# Fitting a nanobody to a cupin surface

The site on this cupin domain-containing protein poses a problem of mixed chemistry. Aromatic and aliphatic side chains lie among histidines, acids and arginines, spread over strands, loops and a little helix. A binder has to cover the nonpolar parts without leaving polar groups stripped of water and unpaired.

Target sequence: MDLLQGDDVLDDVLFVSLEEVCESEPFSGFKVRFVHTRFMTLAYWQVGAGSVLPVHRHPHEQVMNVVKGKFELTIENATRRLESGVVAVIPPDAEHYGRAITDCFIIDVFYPIREDLV

Starting nanobody: EVQLVESGGGLVQPGGSLRLSCAASGFTIRGAIAAWFRQAPGKEREFVAESRFGGSPKYGASVVGRFTMSRDDSKNTVYLQMNSLRAEDTAVYYCAARVVTPRYKLRDYWGQGTLVTVSS

Numbering runs sequentially along each chain and follows no antibody scheme. All structures and binding effects here come from calculation, not experiment. Each step modifies the working design, the best variant so far, and is judged against it. Substitutions are always in the binder.

## 1. Phe53Leu/Val100Ile

Binder Phe53, in CDR2, lies against target Glu72, Tyr97, Gly98 and Arg99. Binder Val100, in CDR3, contacts target Phe27, Pro54 and His56 and forms a backbone hydrogen bond with Val55. What Phe53Leu/Val100Ile does to predicted binding is strengthen it, and this becomes the working design.

Leu53 rests on target Val52, Tyr97 and Gly98, while Ile100 keeps the packing but not the backbone bond. The backbone of binder Pro102 gains a hydrogen bond to target Arg114, as binder Arg103 and Tyr104 lose theirs to Asp116 and Arg114, respectively. Better nonpolar fit may be responsible, but neither substitution can be credited alone.

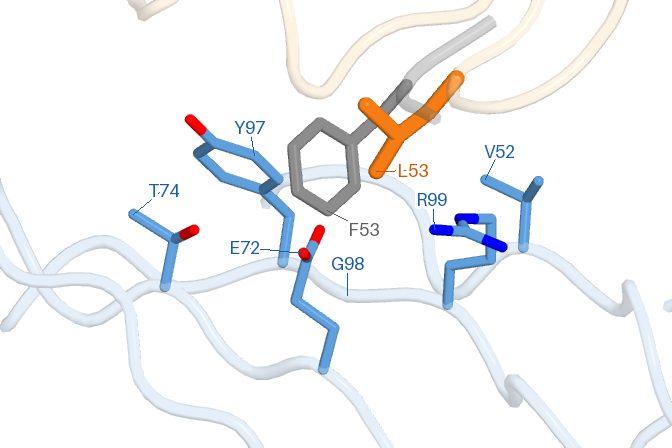
Phe53Leu beside target Val52, Glu72, Tyr97 and Arg99, with the old side chain gray, the new one orange and target residues blue. The close-ups each come from a single predicted structure, whose polar contacts are dashed; a bond that most other predictions lack is treated as absent in the text.

## 2. Arg103Ser

Binder Arg103, in CDR3, touches target Asp116. Modelled binding after Arg103Ser is improved, and the serine is carried forward.

Ser103 still touches Asp116, and binder Arg30 gains packing against target Tyr97. The arginine had no salt bridge to lose, so removing a long, flexible side chain may cost little, though the contacts do not clearly explain the gain.

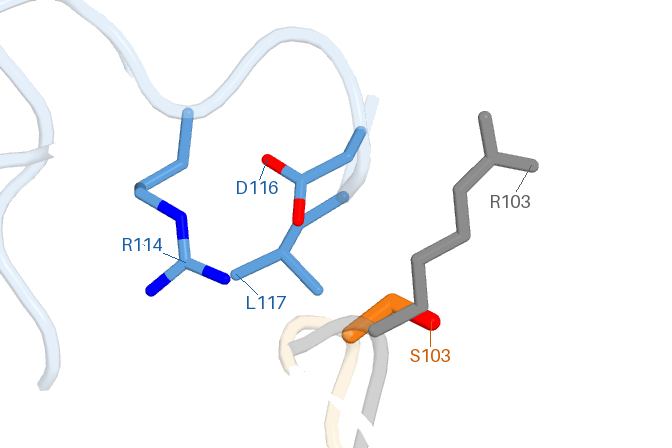
Arg103Ser with target Arg114, Asp116 and Leu117.

## 3. Tyr104Ile

Binder Tyr104, in CDR3, sits among target Pro26, Phe27, Phe34, Trp45 and Leu117. Under Tyr104Ile, predicted affinity goes down sharply, and the tyrosine stays.

The variant has no reliable bound structure. Isoleucine is nonpolar, but probably lacks the reach and flat face needed to fill this aromatic pocket.

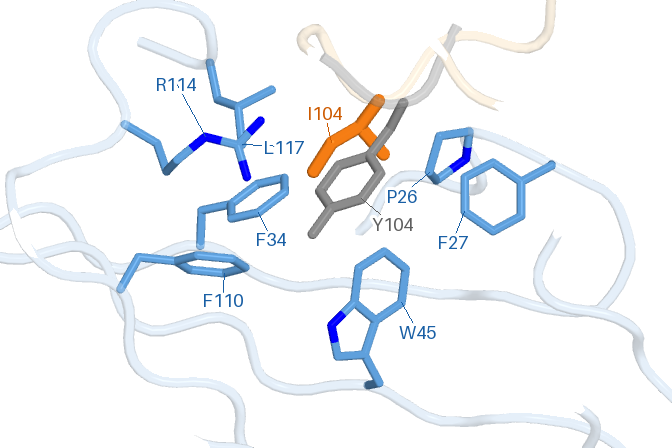
Tyr104Ile with target Pro26, Phe27, Phe34, Trp45 and Leu117.

## 4. Tyr104Arg

Arginine now replaces the same tyrosine, in its pocket around target Phe34 and Trp45. The effect on computed binding is to weaken it greatly, so the working design stands.

Again the complex cannot be modelled with confidence. Arginine has length and a planar tip, but burying its charge among nonpolar residues is likely to be costly.

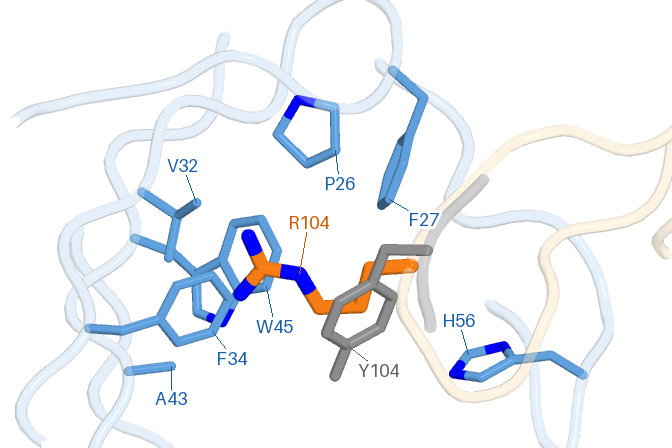
Tyr104Arg laid onto the earlier design's pose, with target Phe27, Phe34, Trp45 and His56.

## 5. Phe27Tyr/Leu53Phe

The binder's own Phe27, in CDR1, only grazes target Val55 and Glu95. Binder Leu53 now lies on target Tyr97, Gly98 and Arg99. Predicted binding after Phe27Tyr/Leu53Phe is much reduced, and neither is kept.

No dependable pose emerges. Since the starting design accommodated Phe53, suspicion falls on the new hydroxyl at position 27, but the pairing leaves this unproven.

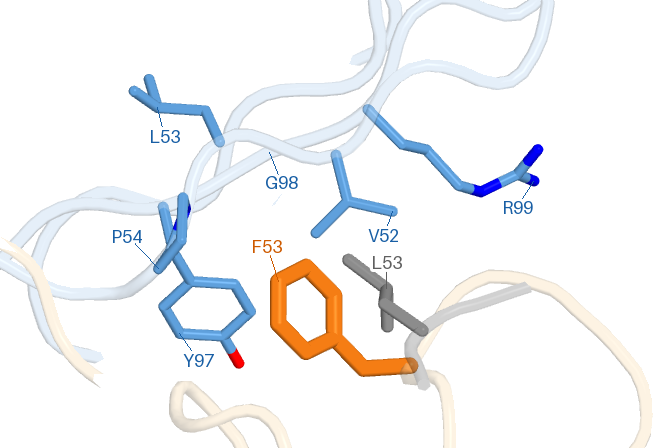
Leu53Phe with target Val52, Tyr97, Gly98 and Arg99.

## 6. Ile100Phe/Ser103Tyr

Binder Ile100 contacts target Phe27, Pro54 and His56, and binder Ser103 adjoins target Asp116. With rings at both positions, expected affinity falls steeply, and the pair is discarded.

The binder's placement becomes uncertain. Either ring could crowd CDR3 against the target, and their effects cannot be separated.

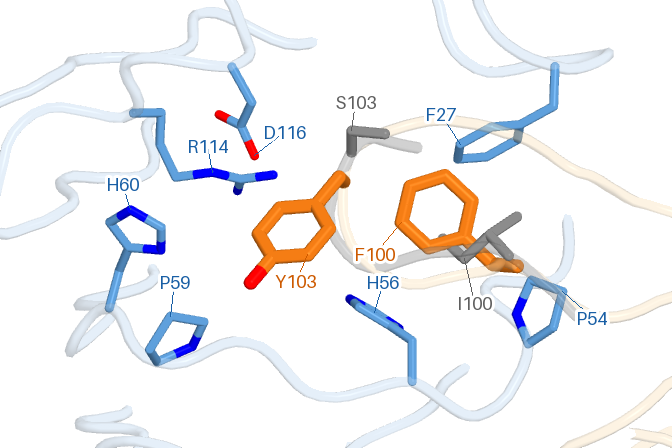
Ile100Phe/Ser103Tyr with target Phe27, Pro54, His56, Arg114 and Asp116.

## 7. Gly31Phe

Binder Gly31, in CDR1, makes a backbone-to-backbone hydrogen bond with target Val55. What Gly31Phe does to modelled binding is weaken it severely, so glycine remains.

There is no trustworthy complex to inspect. Backbones must approach closely to bond, and a phenyl ring plausibly holds them apart.

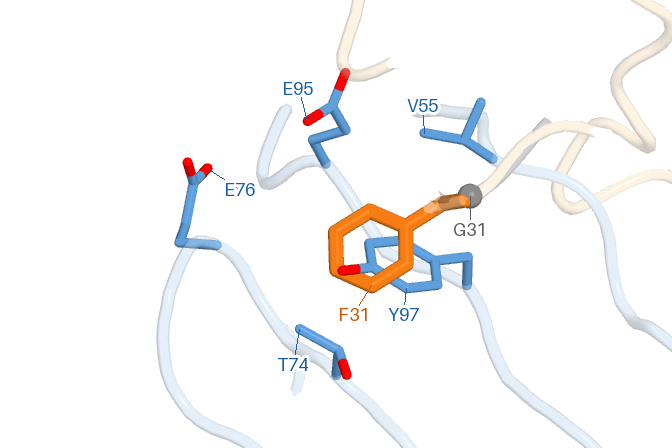
Gly31Phe laid onto the earlier design's pose, with target Val55, Thr74, Glu95 and Tyr97.

## 8. Leu53Ile

Binder Leu53 covers the target strand at Tyr97, Gly98 and Arg99. After Leu53Ile, predicted binding is reduced, and leucine is retained.

Ile53 contacts only target Val52. The isomers are alike in size and hydrophobicity, so shape is the likely cause: branching next to the backbone seems to direct the side chain away from that strand.

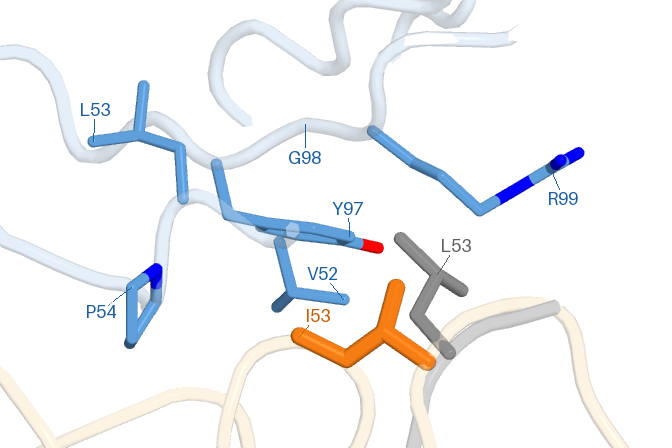
Leu53Ile with target Val52, Tyr97, Gly98 and Arg99.

## 9. Phe27Lys

Binder Phe27 has only glancing contact with target Val55 and Glu95. Under Phe27Lys, computed affinity drops a long way, and the substitution is set aside.

No convincing pose results, and such light contacts do not explain the loss. This phenylalanine often packs into a nanobody's own core, so it may support the CDR1 shape that presents Thr28, Arg30 and Gly31.

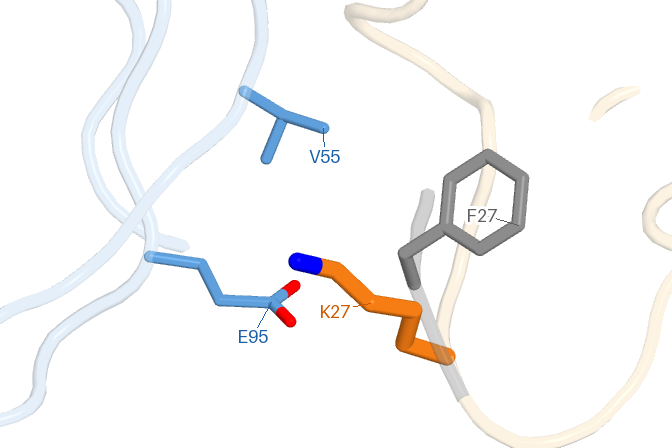
Binder Phe27Lys with target Val55 and Glu95.

## 10. Ile100Leu

Binder Ile100 sits against target Phe27, Pro54 and His56. Ile100Leu is predicted to strengthen binding, and it joins the working design.

Leu100 keeps these neighbors and restores the backbone hydrogen bond with target Val55. Valine also made that bond, so branching near the backbone does not itself prevent it. Leucine's shape may simply let ample packing and the bond coexist.

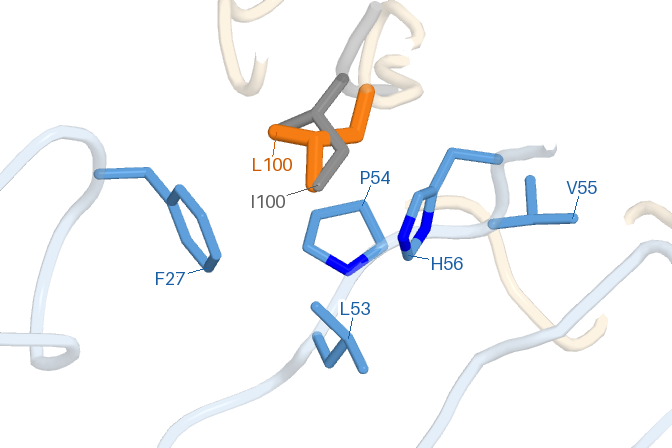
Ile100Leu with target Phe27, Pro54, Val55 and His56.

## 11. Arg30Ser/Leu53Tyr

Binder Arg30, in CDR1, both stacks against and hydrogen bonds to target Tyr97. Binder Leu53 contacts that tyrosine too, along with target Gly98 and Arg99. Modelled binding after the double substitution is reduced, and neither is adopted.

Tyr53 preserves the strand contacts and adds a hydrogen bond to target Glu72, but Ser30 hardly reaches Tyr97. Losing the arginine's hold may outweigh the new bond, although the tyrosine could carry a cost of its own.

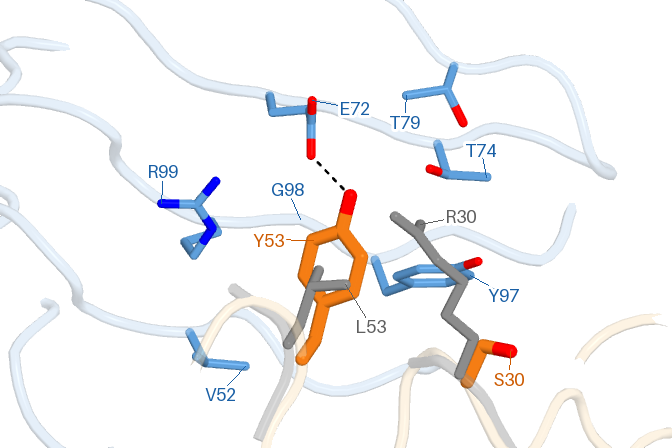
Arg30Ser/Leu53Tyr with target Glu72, Tyr97, Gly98 and Arg99.

## 12. Tyr104Gly

This step removes the binder side chain that lies among target Pro26, Phe27, Phe34, Trp45 and Leu117. Under Tyr104Gly, predicted affinity goes down heavily, and the working design is unchanged.

Gly104 merely brushes target Phe27 and Arg114. Binder Ser103 settles against target Asp116, which presumably does little to compensate for an empty pocket.

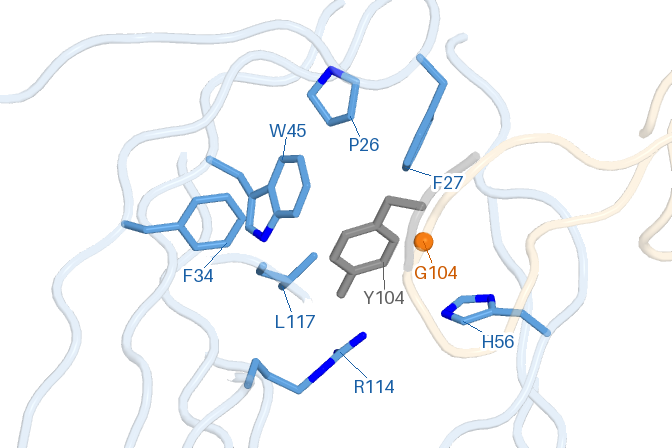
Tyr104Gly with target Pro26, Phe27, Phe34, Trp45, Arg114 and Leu117.

## 13. Tyr104Arg/Leu106Ala

Binder Tyr104 and Leu106, both in CDR3, share contact with target Phe27, and the tyrosine also fills the aromatic pocket. What Tyr104Arg/Leu106Ala does to expected binding is weaken it greatly, so both are dropped.

Arg104 contacts target Phe27, His56 and Phe110, hydrogen bonds to His56, Gln62 and His96, and forms a salt bridge with Asp108. Binder Arg30 also pairs with target Glu72. However, Arg104 abandons Phe34 and Trp45 and approaches the like charge of target Arg114, while Ala106 has no lasting contact. The polar gains apparently cannot repay desolvation and lost packing, consistent with Tyr104Arg alone.

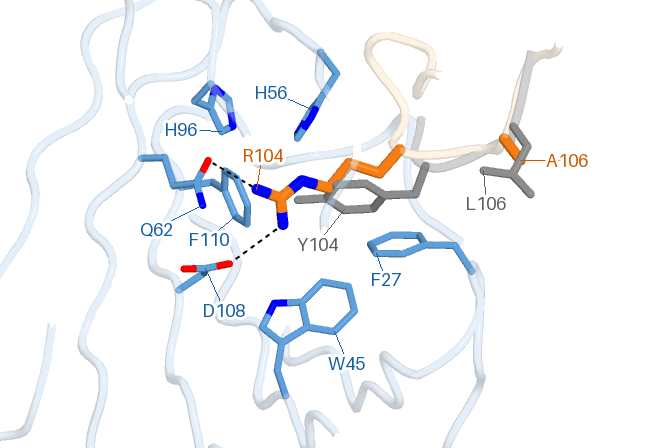
Tyr104Arg/Leu106Ala with target Phe27, His56, Gln62, His96, Asp108 and Phe110.

## 14. Gly31Ser

A small polar side chain is added at binder Gly31, whose backbone bonds to target Val55. Predicted binding after Gly31Ser is far weaker, and glycine is kept.

The model gives no secure placement. If even serine is too much, there may be no room here, or the loop may need backbone angles that favor glycine.

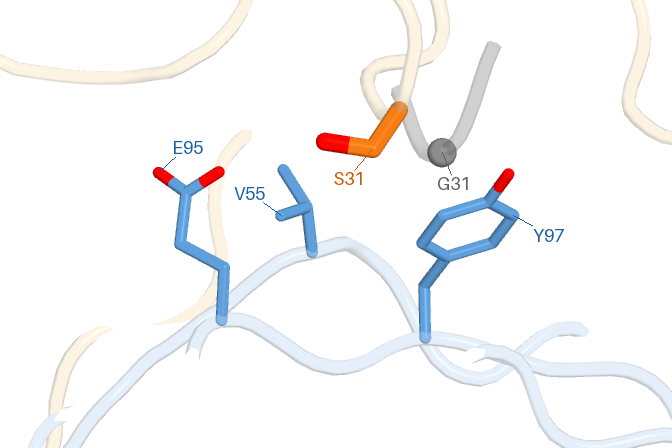
Gly31Ser with target Val55, Glu95 and Tyr97.

## 15. Val99Trp/Leu106Ile

In CDR3, binder Val99 rests on target Val55, and binder Leu106 on target Phe27. Under Val99Trp/Leu106Ile, computed affinity falls substantially, and neither goes forward.

Trp99 scarcely touches Val55, whereas Ile106 still meets Phe27. Binder Leu53 trades target Gly98 for Val52, suggesting a shift in the binder's seating. The bulky indole is the likelier cause, but it is not tested alone.

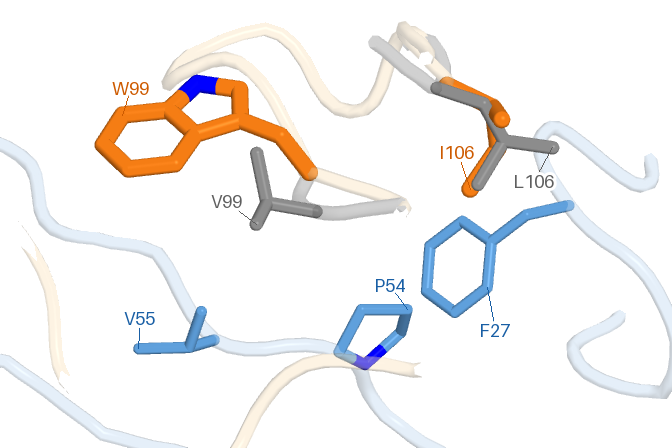
Val99Trp/Leu106Ile with target Phe27, Pro54 and Val55.

## 16. Gly31Glu

An acid replaces binder Gly31 at the backbone contact with target Val55. The predicted effect is to weaken binding drastically, and the working design stays as it is.

No credible pose is found. Repulsion from target Glu95 could contribute, but neutral serine and phenylalanine also fare badly, so the loss of glycine is the simpler explanation.

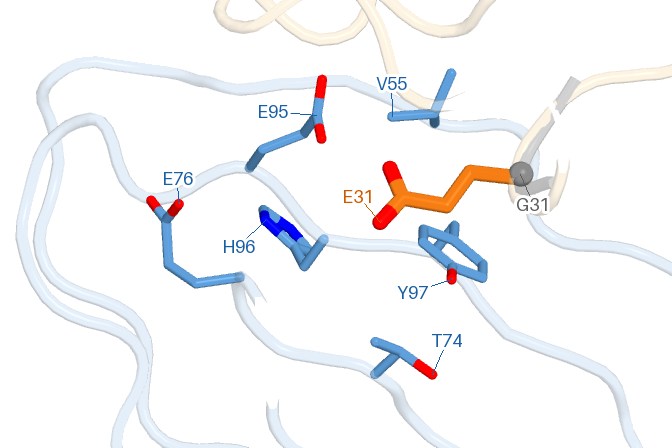
Gly31Glu laid onto the earlier design's pose, with target Val55, Glu76, Glu95 and Tyr97.

## The resulting design

The best design overall comes from step 10 and differs from the start by Phe53Leu/Val100Leu/Arg103Ser. It is predicted to bind far better than the starting nanobody, with a confidently modelled interface.

Final sequence: EVQLVESGGGLVQPGGSLRLSCAASGFTIRGAIAAWFRQAPGKEREFVAESRLGGSPKYGASVVGRFTMSRDDSKNTVYLQMNSLRAEDTAVYYCAARVLTPSYKLRDYWGQGTLVTVSS

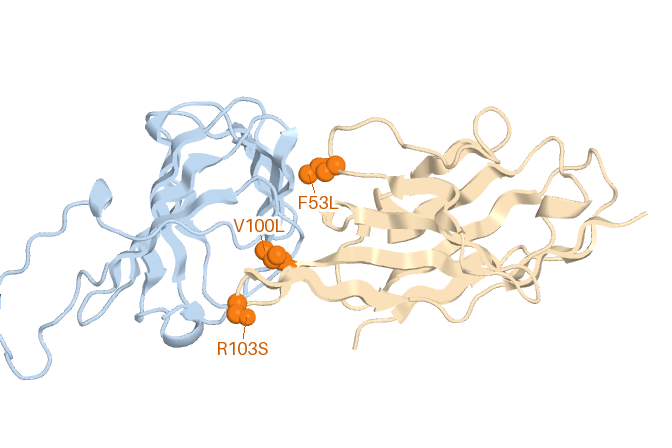
The whole final complex, with the target pale blue, the binder pale orange and side chains that differ from the start as orange spheres.

## What this target wants

The predictions favor an aromatic anchor, binder Tyr104, in the pocket formed by target Pro26, Phe27, Phe34, Trp45 and Leu117. Binder Leu100 and Leu106 add nonpolar cover on target Phe27. They also favor close backbone pairing with target Val55 through binder Gly31 and Leu100, with compact Val99 alongside.

On the target's Tyr97 strand, the best model uses binder Leu53 and Arg30, with Thr28 bonding to target Glu95. At the other side, binder Pro102 meets target His58 and bonds through its backbone to Arg114, and serine is preferred to arginine at binder position 103.

The computed results argue against adding a side chain at binder position 31, replacing the ring at 104, or using isoleucine for leucine at 53 or 100. Binder Phe27 is best left alone despite its slight contact. Larger rings at 99, 100 and 103 are suspect, though seen only in pairs. Throughout, close fit appears to count for more than added bulk or extra polar bonds.